Researcher: The target is a DUF4252 domain-containing protein from a Saprospiraceae bacterium, with this sequence: MKTLILILSIFLPSFIYSQTDAIDDFYDSHRFGEDNIKIKLGNSLLTIGSWFIEEPATRALVRKSNRARILISDEKPVSRREINYLINDIKRDGYESLALVRDGLDKVEVYMREDRKYIRNLLVIVEADESFVLASLDCRLTLDDIEAALDEEL

The starting design is a 90-residue minibinder: PRVIEIVIFFLEILRVFLLIVYAARRDDDDDDDESSDRIDKALLSVVDLIDRILNYARGDDDDPPPPPFQVYIYLRRYDRVYEIPVPYPP

This is the structural model for those sequences.
Amino acid sequence: MKTLILILSIFLPSFIYSQTDAIDDFYDSHRFGEDNIKIKLGNSLLTIGSWFIEEPATRALVRKSNRARILISDEKPVSRREINYLINDIKRDGYESLALVRDGLDKVEVYMREDRKYIRNLLVIVEADESFVLASLDCRLTLDDIEAALDEEL
Amino acid sequence: PRVIEIVIFFLEILRVFLLIVYAARRDDDDDDDESSDRIDKALLSVVDLIDRILNYARGDDDDPPPPPFQVYIYLRRYDRVYEIPVPYPP
């Protein structure tokens, strides 16, 4: 049995229903085929997953996180309208645009919700060729936590 | 510069995670069809885009990014918007 299959198996069966979240609504209501990869990780699975992360900076972030949601799709029928609807919904929840990177038709957008000094939510939306990735992290991180992790890698 | 550090950090994590997913799929999907190949291609395309962004942000790349590469950074706390100039066009 392959070690990588075990890791993927931990990620695949995780269903944690969290109602009323705009990201969950987008994640659940969009029509994706069975070939799309949908991964939701709660606190327990994030802690277990952190044991297999070799990079100390990444491991520390995962340990301060309590939910991760990832959608990977190759079909790119996700329209810009649907993405904009999601963005408008999360902005009503207090997310703000943190960064936008464009490389031709490719795009990476980063959104963040902050509560006082803590980063509580991050959302990354990637559009590359006909591919789409949405990654969301719920956490309790400070800028100092991130700087310490980056200094360790540099 | 702190906003850029946040972006770099999360893109690095996302990159590593996508590569793990790709590797796990290659080991498990020996018999899969064309849809599986498209997902693997999508994973690599996103990783490549992330690599180009990270190389540009760190200044470790001697090759300029191809046009049109545009980076905009927002700093919410001070109500500022920073635009990182792209080499192309003027």

What does the site look like?

Modeller: It is a largely hydrophobic face of the target's sheet, flanked by helices. The binder lays two helices against it and pairs its first strand with the target's strand from Leu98 to Arg102. All structures and binding outcomes here are model predictions, not measurements.

Researcher: Does the first step, L18K with D27E and R76L, leave affinity intact?

Modeller: No, predicted affinity drops, so the starting design remains the current lead. Binder Leu18 grazes target Ile72, Asp27 rests on target Lys2, and Arg76 brushes target Glu96 and Glu114. The variant has no reliable pose. A lysine near hydrophobic Ile72 could be costly, but no mutation is isolated.

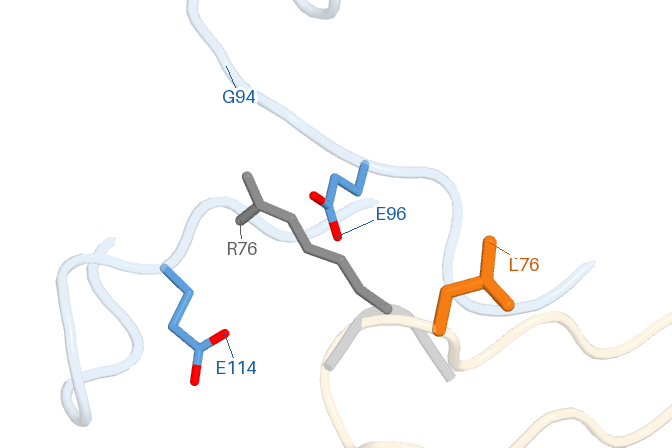
R76L near target Gly94, Glu96 and Glu114, with the old side chain gray, the new one orange and target residues blue. These views use one predicted model apiece and draw its polar contacts as dashes; a bond that most other predictions lack is treated as absent in the text.

Researcher: Judge D27A, F69Y and R76K together: does binding drop?

Modeller: No, it holds steady in the prediction, and the lead stays. Ala27 leaves target Lys2, while Tyr69 keeps target Asp103 but loses Val101. Lys76 gains a backbone hydrogen bond to target Ser97, as those from binder Gln70 and Tyr72 disappear. Gains and losses may cancel.

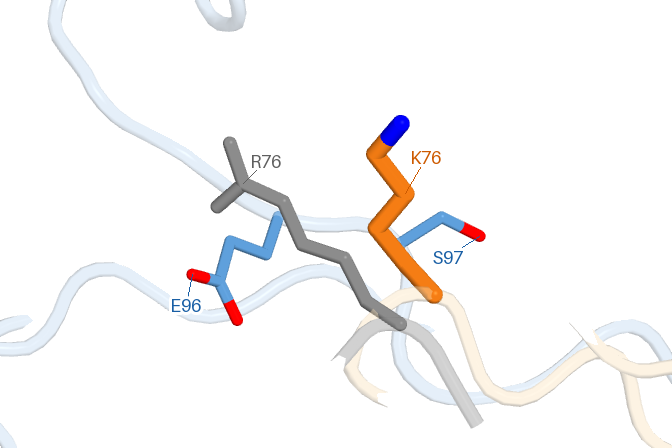
R76K by target Glu96 and Ser97, with the old binder laid onto the new pose.

Researcher: Would you expect Y74T to loosen the binder's hold?

Modeller: No, the predicted hold is about the same, and the mutation is not kept. Tyr74, in the binder's first strand, lies against target Ser97 and Leu98 and bonds to the Leu98 backbone. The smaller threonine only skims both, so the ring seems dispensable.

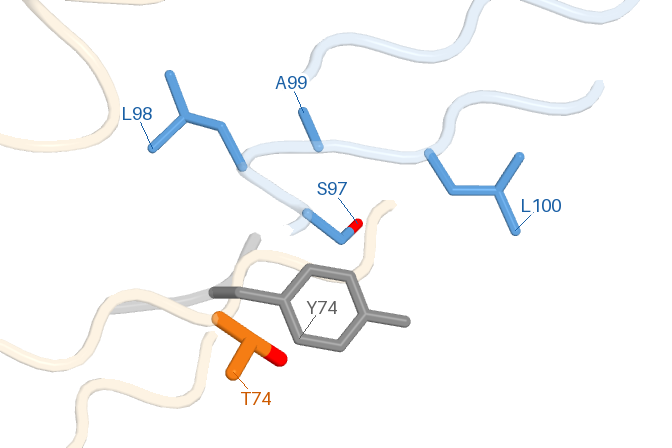
Y74T beside target Ser97, Leu98, Ala99 and Leu100.

Researcher: What should E5K with A24S do to binding strength, if anything?

Modeller: Probably nothing, by the prediction, so neither is adopted. In the binder's first helix, Lys5 keeps the contact with target Leu150 and removes a like-charge pairing with Glu147. Ser24 loses alanine's faint touch on target Leu8. Relieving the repulsion brings no evident gain in this pair.

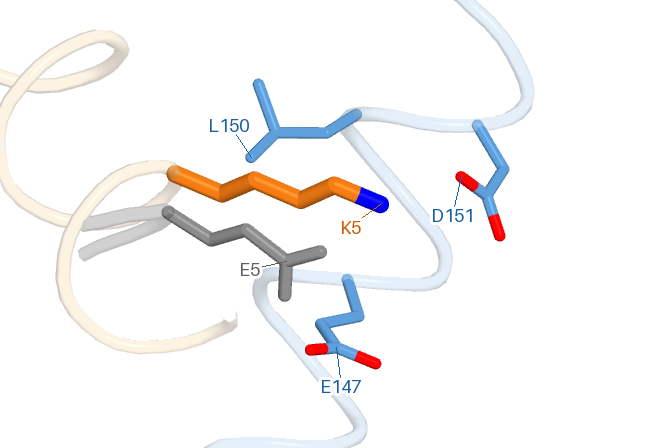
E5K near target Glu147, Leu150 and Asp151.

Researcher: Does Y74L with R76L hurt binding?

Modeller: No, computed binding is essentially unchanged, as is the lead. Leu74 only grazes target Leu98 and Ala99, without the backbone bond, and Leu76 brushes target Ser97 instead of the glutamates. Tolerance of Leu76 here suggests that L18K or D27E lies behind the first step's drop.

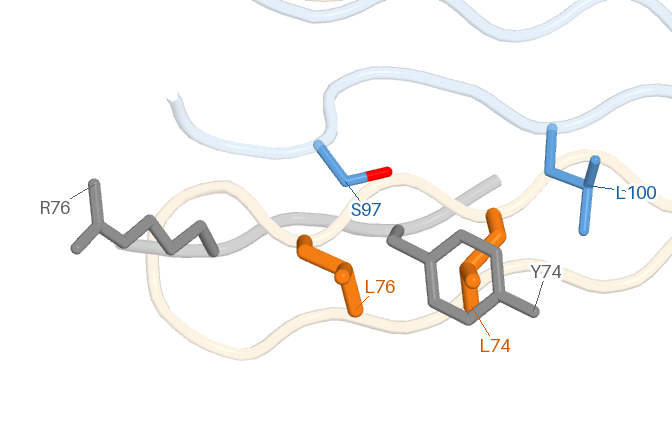
Y74L and R76L near target Ser97 and Leu100, with the old binder laid onto the new pose.

Researcher: Does I6L with F10A leave affinity intact?

Modeller: Yes, predicted affinity is intact, though neither is carried forward. Leu6 stays in the target's hydrophobic patch, trading Ile146 for Leu122. Ala10 keeps target Leu122 but cannot reach Leu137 as the ring does. Binder Phe9 and Ile13 pick up those same target leucines, which may compensate.

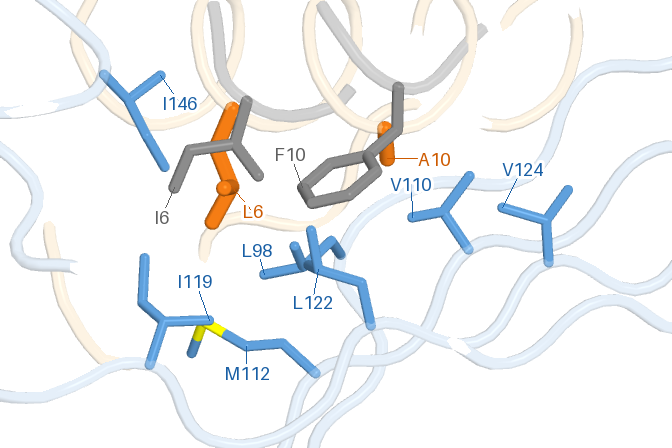
I6L and F10A among target Leu98, Ile119, Leu122, Val124 and Ile146.

Researcher: Judge E5Q, V7Q and Q70R: does binding drop?

Modeller: Yes, predicted binding drops, and the set is discarded. In the lead, Glu5 touches target Leu150, Val7 sits on target Val110, and Gln70 bonds to the backbone of target Arg102. The variant cannot be placed with confidence. Burying a polar glutamine at position 7 is a plausible cause, but Arg70 near another arginine could also contribute.

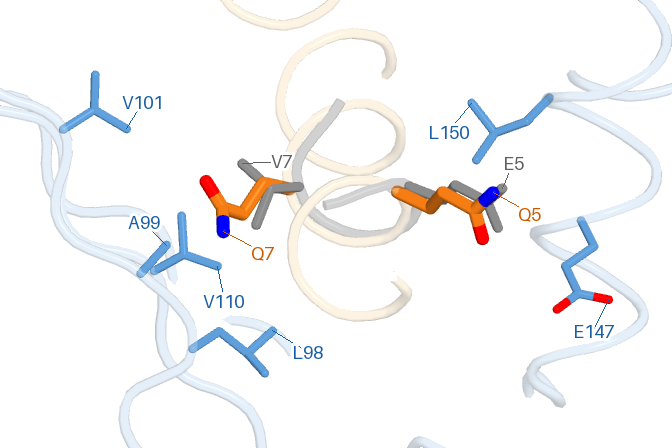
E5Q and V7Q near target Leu98, Val110, Glu147 and Leu150.

Researcher: Would you expect R58N to loosen the hold?

Modeller: No, the modelled hold is unchanged, and the lead stands. This position in the binder's second helix makes no lasting target contact with either side chain.

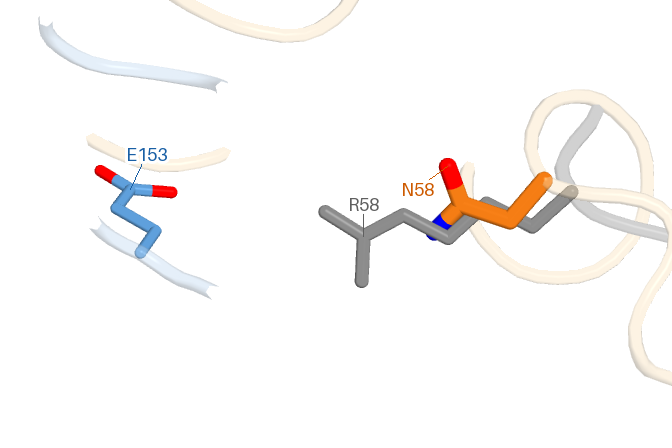
R58N with target Glu153.

Researcher: What would you expect Y74Q to do to binding?

Modeller: Probably nothing, the prediction says, so Tyr74 stays. Glutamine keeps the backbone bond to target Leu98 but gives up the ring's packing. With threonine and leucine also tolerated, this position appears permissive.

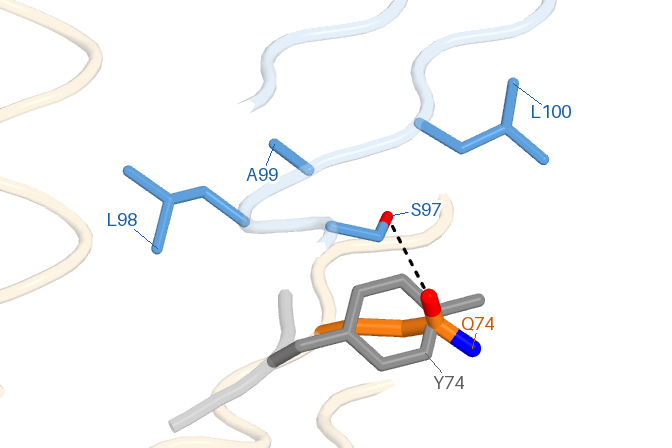
Y74Q alongside target Ser97, Leu98, Ala99 and Leu100.

Researcher: Does S35K hurt binding?

Modeller: No, predicted binding is essentially the same, and it is not kept. Ser35, in the binder's second helix, is in faint contact with target Asp35 and Asp74. Lysine leans on Asp35 but forms no salt bridge, which may be why the complementary charge adds little.

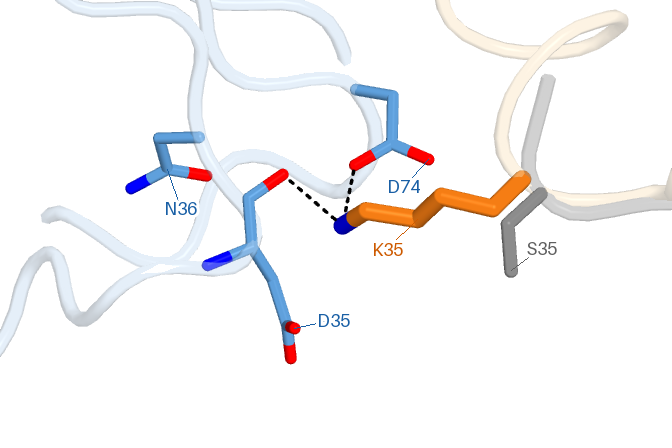
S35K near target Asp35, Asn36 and Asp74.

Researcher: Does F17A leave affinity intact?

Modeller: Apparently yes, predicted affinity is similar, but the result is doubtful and Phe17 stays. Its ring reaches from the binder's first helix to target Ile39 and Ile70. The alanine variant has no dependable pose, so this is weak evidence that the ring can be spared.

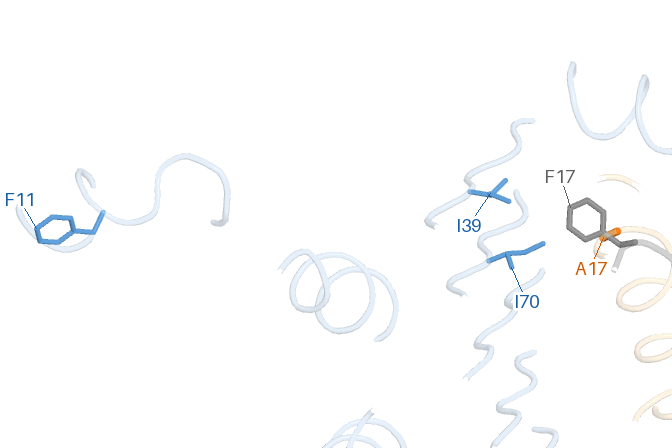
F17A with target Phe11, Ile39 and Ile70.

Researcher: Judge V3Y: does binding drop?

Modeller: No, predicted binding climbs, and this becomes the current lead. Val3, at the start of the binder's first helix, touches target Leu98. Tyrosine keeps that contact and extends to target Met112. The larger ring probably covers hydrophobic surface that valine cannot reach.

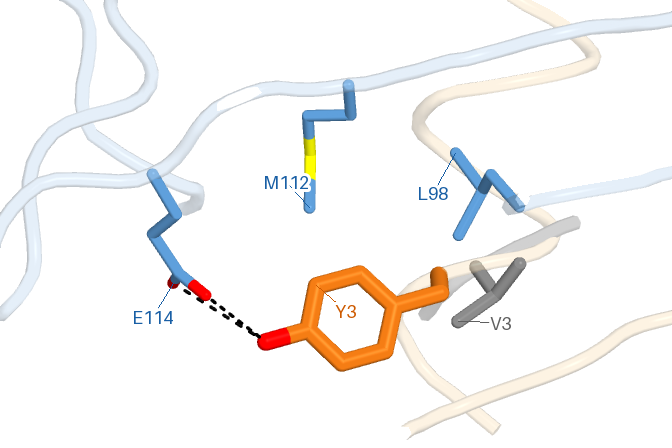
V3Y by target Leu98, Met112 and Glu114.

Researcher: Would you expect R52M to loosen this lead's hold?

Modeller: Yes, the predicted hold loosens, so Arg52 is retained. From the binder's second helix it forms salt bridges with target Asp103 and Asp106, whereas uncharged methionine hardly meets Asp103. Losing that charge pairing is the likely cause, although contacts also shift along the first helix, where Tyr3 leaves target Leu98 for Leu143.

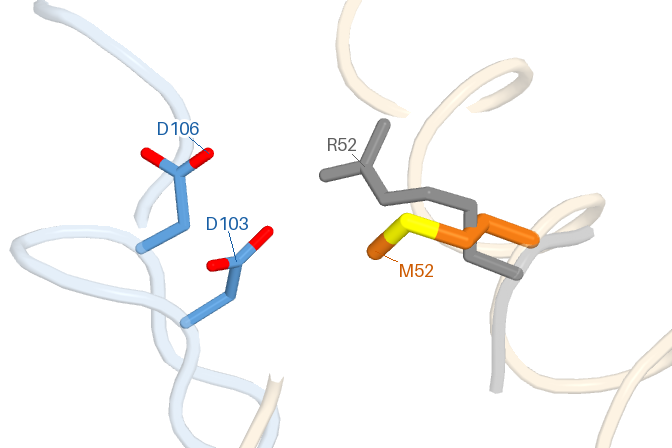
R52M opposite target Asp103 and Asp106.

Researcher: What should R76A do to binding strength?

Modeller: Probably nothing, according to the prediction, and the lead is unchanged. Arg76 only brushes target Glu96 here, and alanine lightly touches Glu96 and Ser97. Unlike Arg52, this arginine has no salt bridge to lose in the current lead.

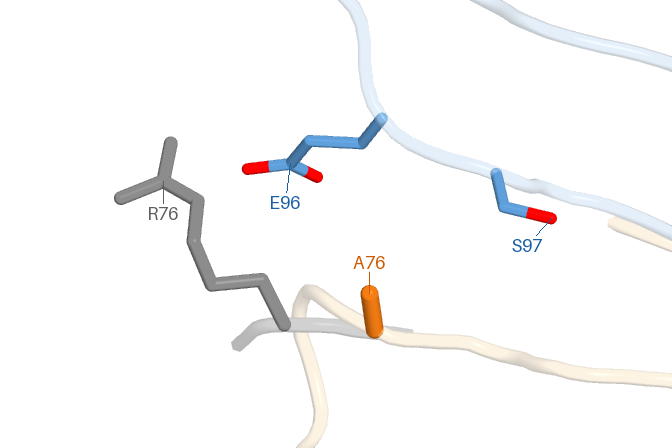
R76A near target Glu96 and Ser97.

Researcher: Does F9M with V71M hurt binding?

Modeller: No, it helps in the prediction, and both join the lead. Met9 keeps target Leu61 and Ile146, exchanging Ala149 and Leu150 for Ala57 and Thr58. Binder Glu12 gains a hydrogen bond to Thr58, and Ile13 settles on Thr58 and Leu61. In the strand, Met71 touches target Val101 as valine does. Flexible Met9 may let the first helix sit closer to that target helix, but the two mutations cannot be credited separately.

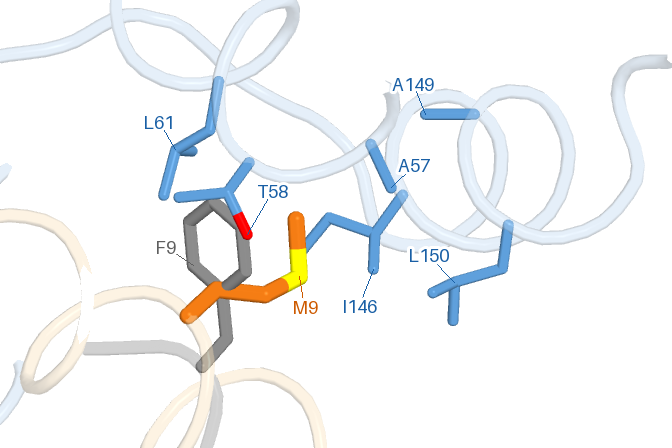
F9M among target Ala57, Thr58, Leu61, Ile146, Ala149 and Leu150.

Researcher: Do V21I, I39M and L75V leave affinity intact?

Modeller: Predicted affinity actually increases, and all three enter the lead. Binder Ile21 keeps valine's contact with target Ile39, and position 75 stays clear of the target. Met39, in the binder's second helix, retains target Ile37 and Asp74 and adds Asn36, Ile72 and Ser73. Elsewhere, binder Glu83 gains a salt bridge to target Lys91 and hydrogen bonds to Ser97. Methionine's longer reach and these polar contacts could both contribute, but the gain belongs to the set.

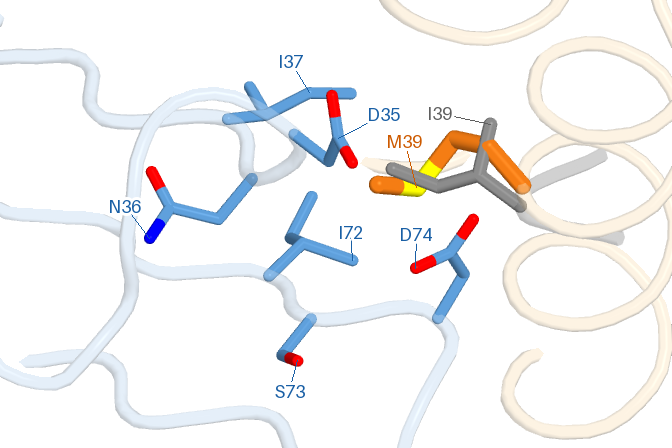
I39M by target Asn36, Ile37, Ile72, Ser73 and Asp74.

Researcher: Judge E12S: does binding drop?

Modeller: No, computed binding holds steady, and Glu12 stays. It hydrogen-bonds to target Thr58 but also presses against the like-charged Glu55. Serine loses both, so the attraction and repulsion may roughly offset each other.

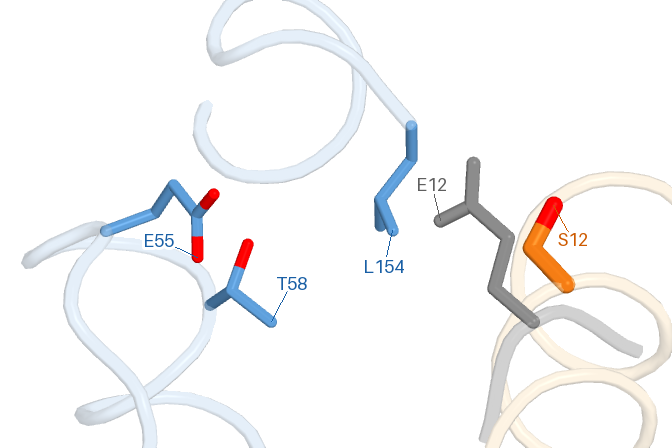
E12S near target Glu55, Thr58 and Leu154.

Researcher: Which design is best overall?

Modeller: The lead carrying V3Y, F9M, V21I, I39M, V71M and L75V. It is predicted to bind far better than the start, with a confidently modelled interface: PRYIEIVIMFLEILRVFLLIIYAARRDDDDDDDESSDRMDKALLSVVDLIDRILNYARGDDDDPPPPPFQMYIYVRRYDRVYEIPVPYPP

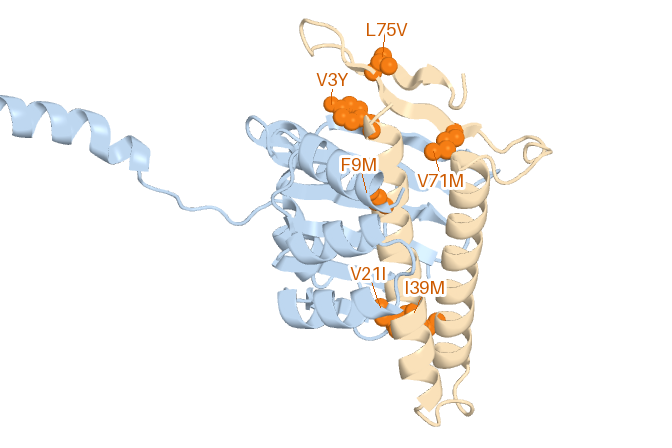
The whole final complex, with the target pale blue, the binder pale orange and side chains that differ from the start as orange spheres.

Researcher: So what does this target want from a binder?

Modeller: The predictions favor broad hydrophobic coverage. In the binder's first helix, that means an aromatic at position 3 reaching target Leu98 and Met112, with nonpolar side chains at 6, 7, 9, 10, 13, 14, 17 and 21. The second helix continues it through 39, 43, 46, 49 and 53. Methionines at 9, 39 and 71 are favored, though only as parts of combined changes.

They also favor a positive side chain at binder position 52, facing target Asp103. The best design pairs its strand with the target's through the backbones of Gln70, Tyr72 and Tyr74, and sets Glu83 against target Lys91. Binder side chains at 12, 35, 58, 74 and 76 look more negotiable.

The clearest thing to avoid is removing the charge at 52. Polar or charged residues at binder positions 7 and 18 also look risky, though that is an inference from combined mutations.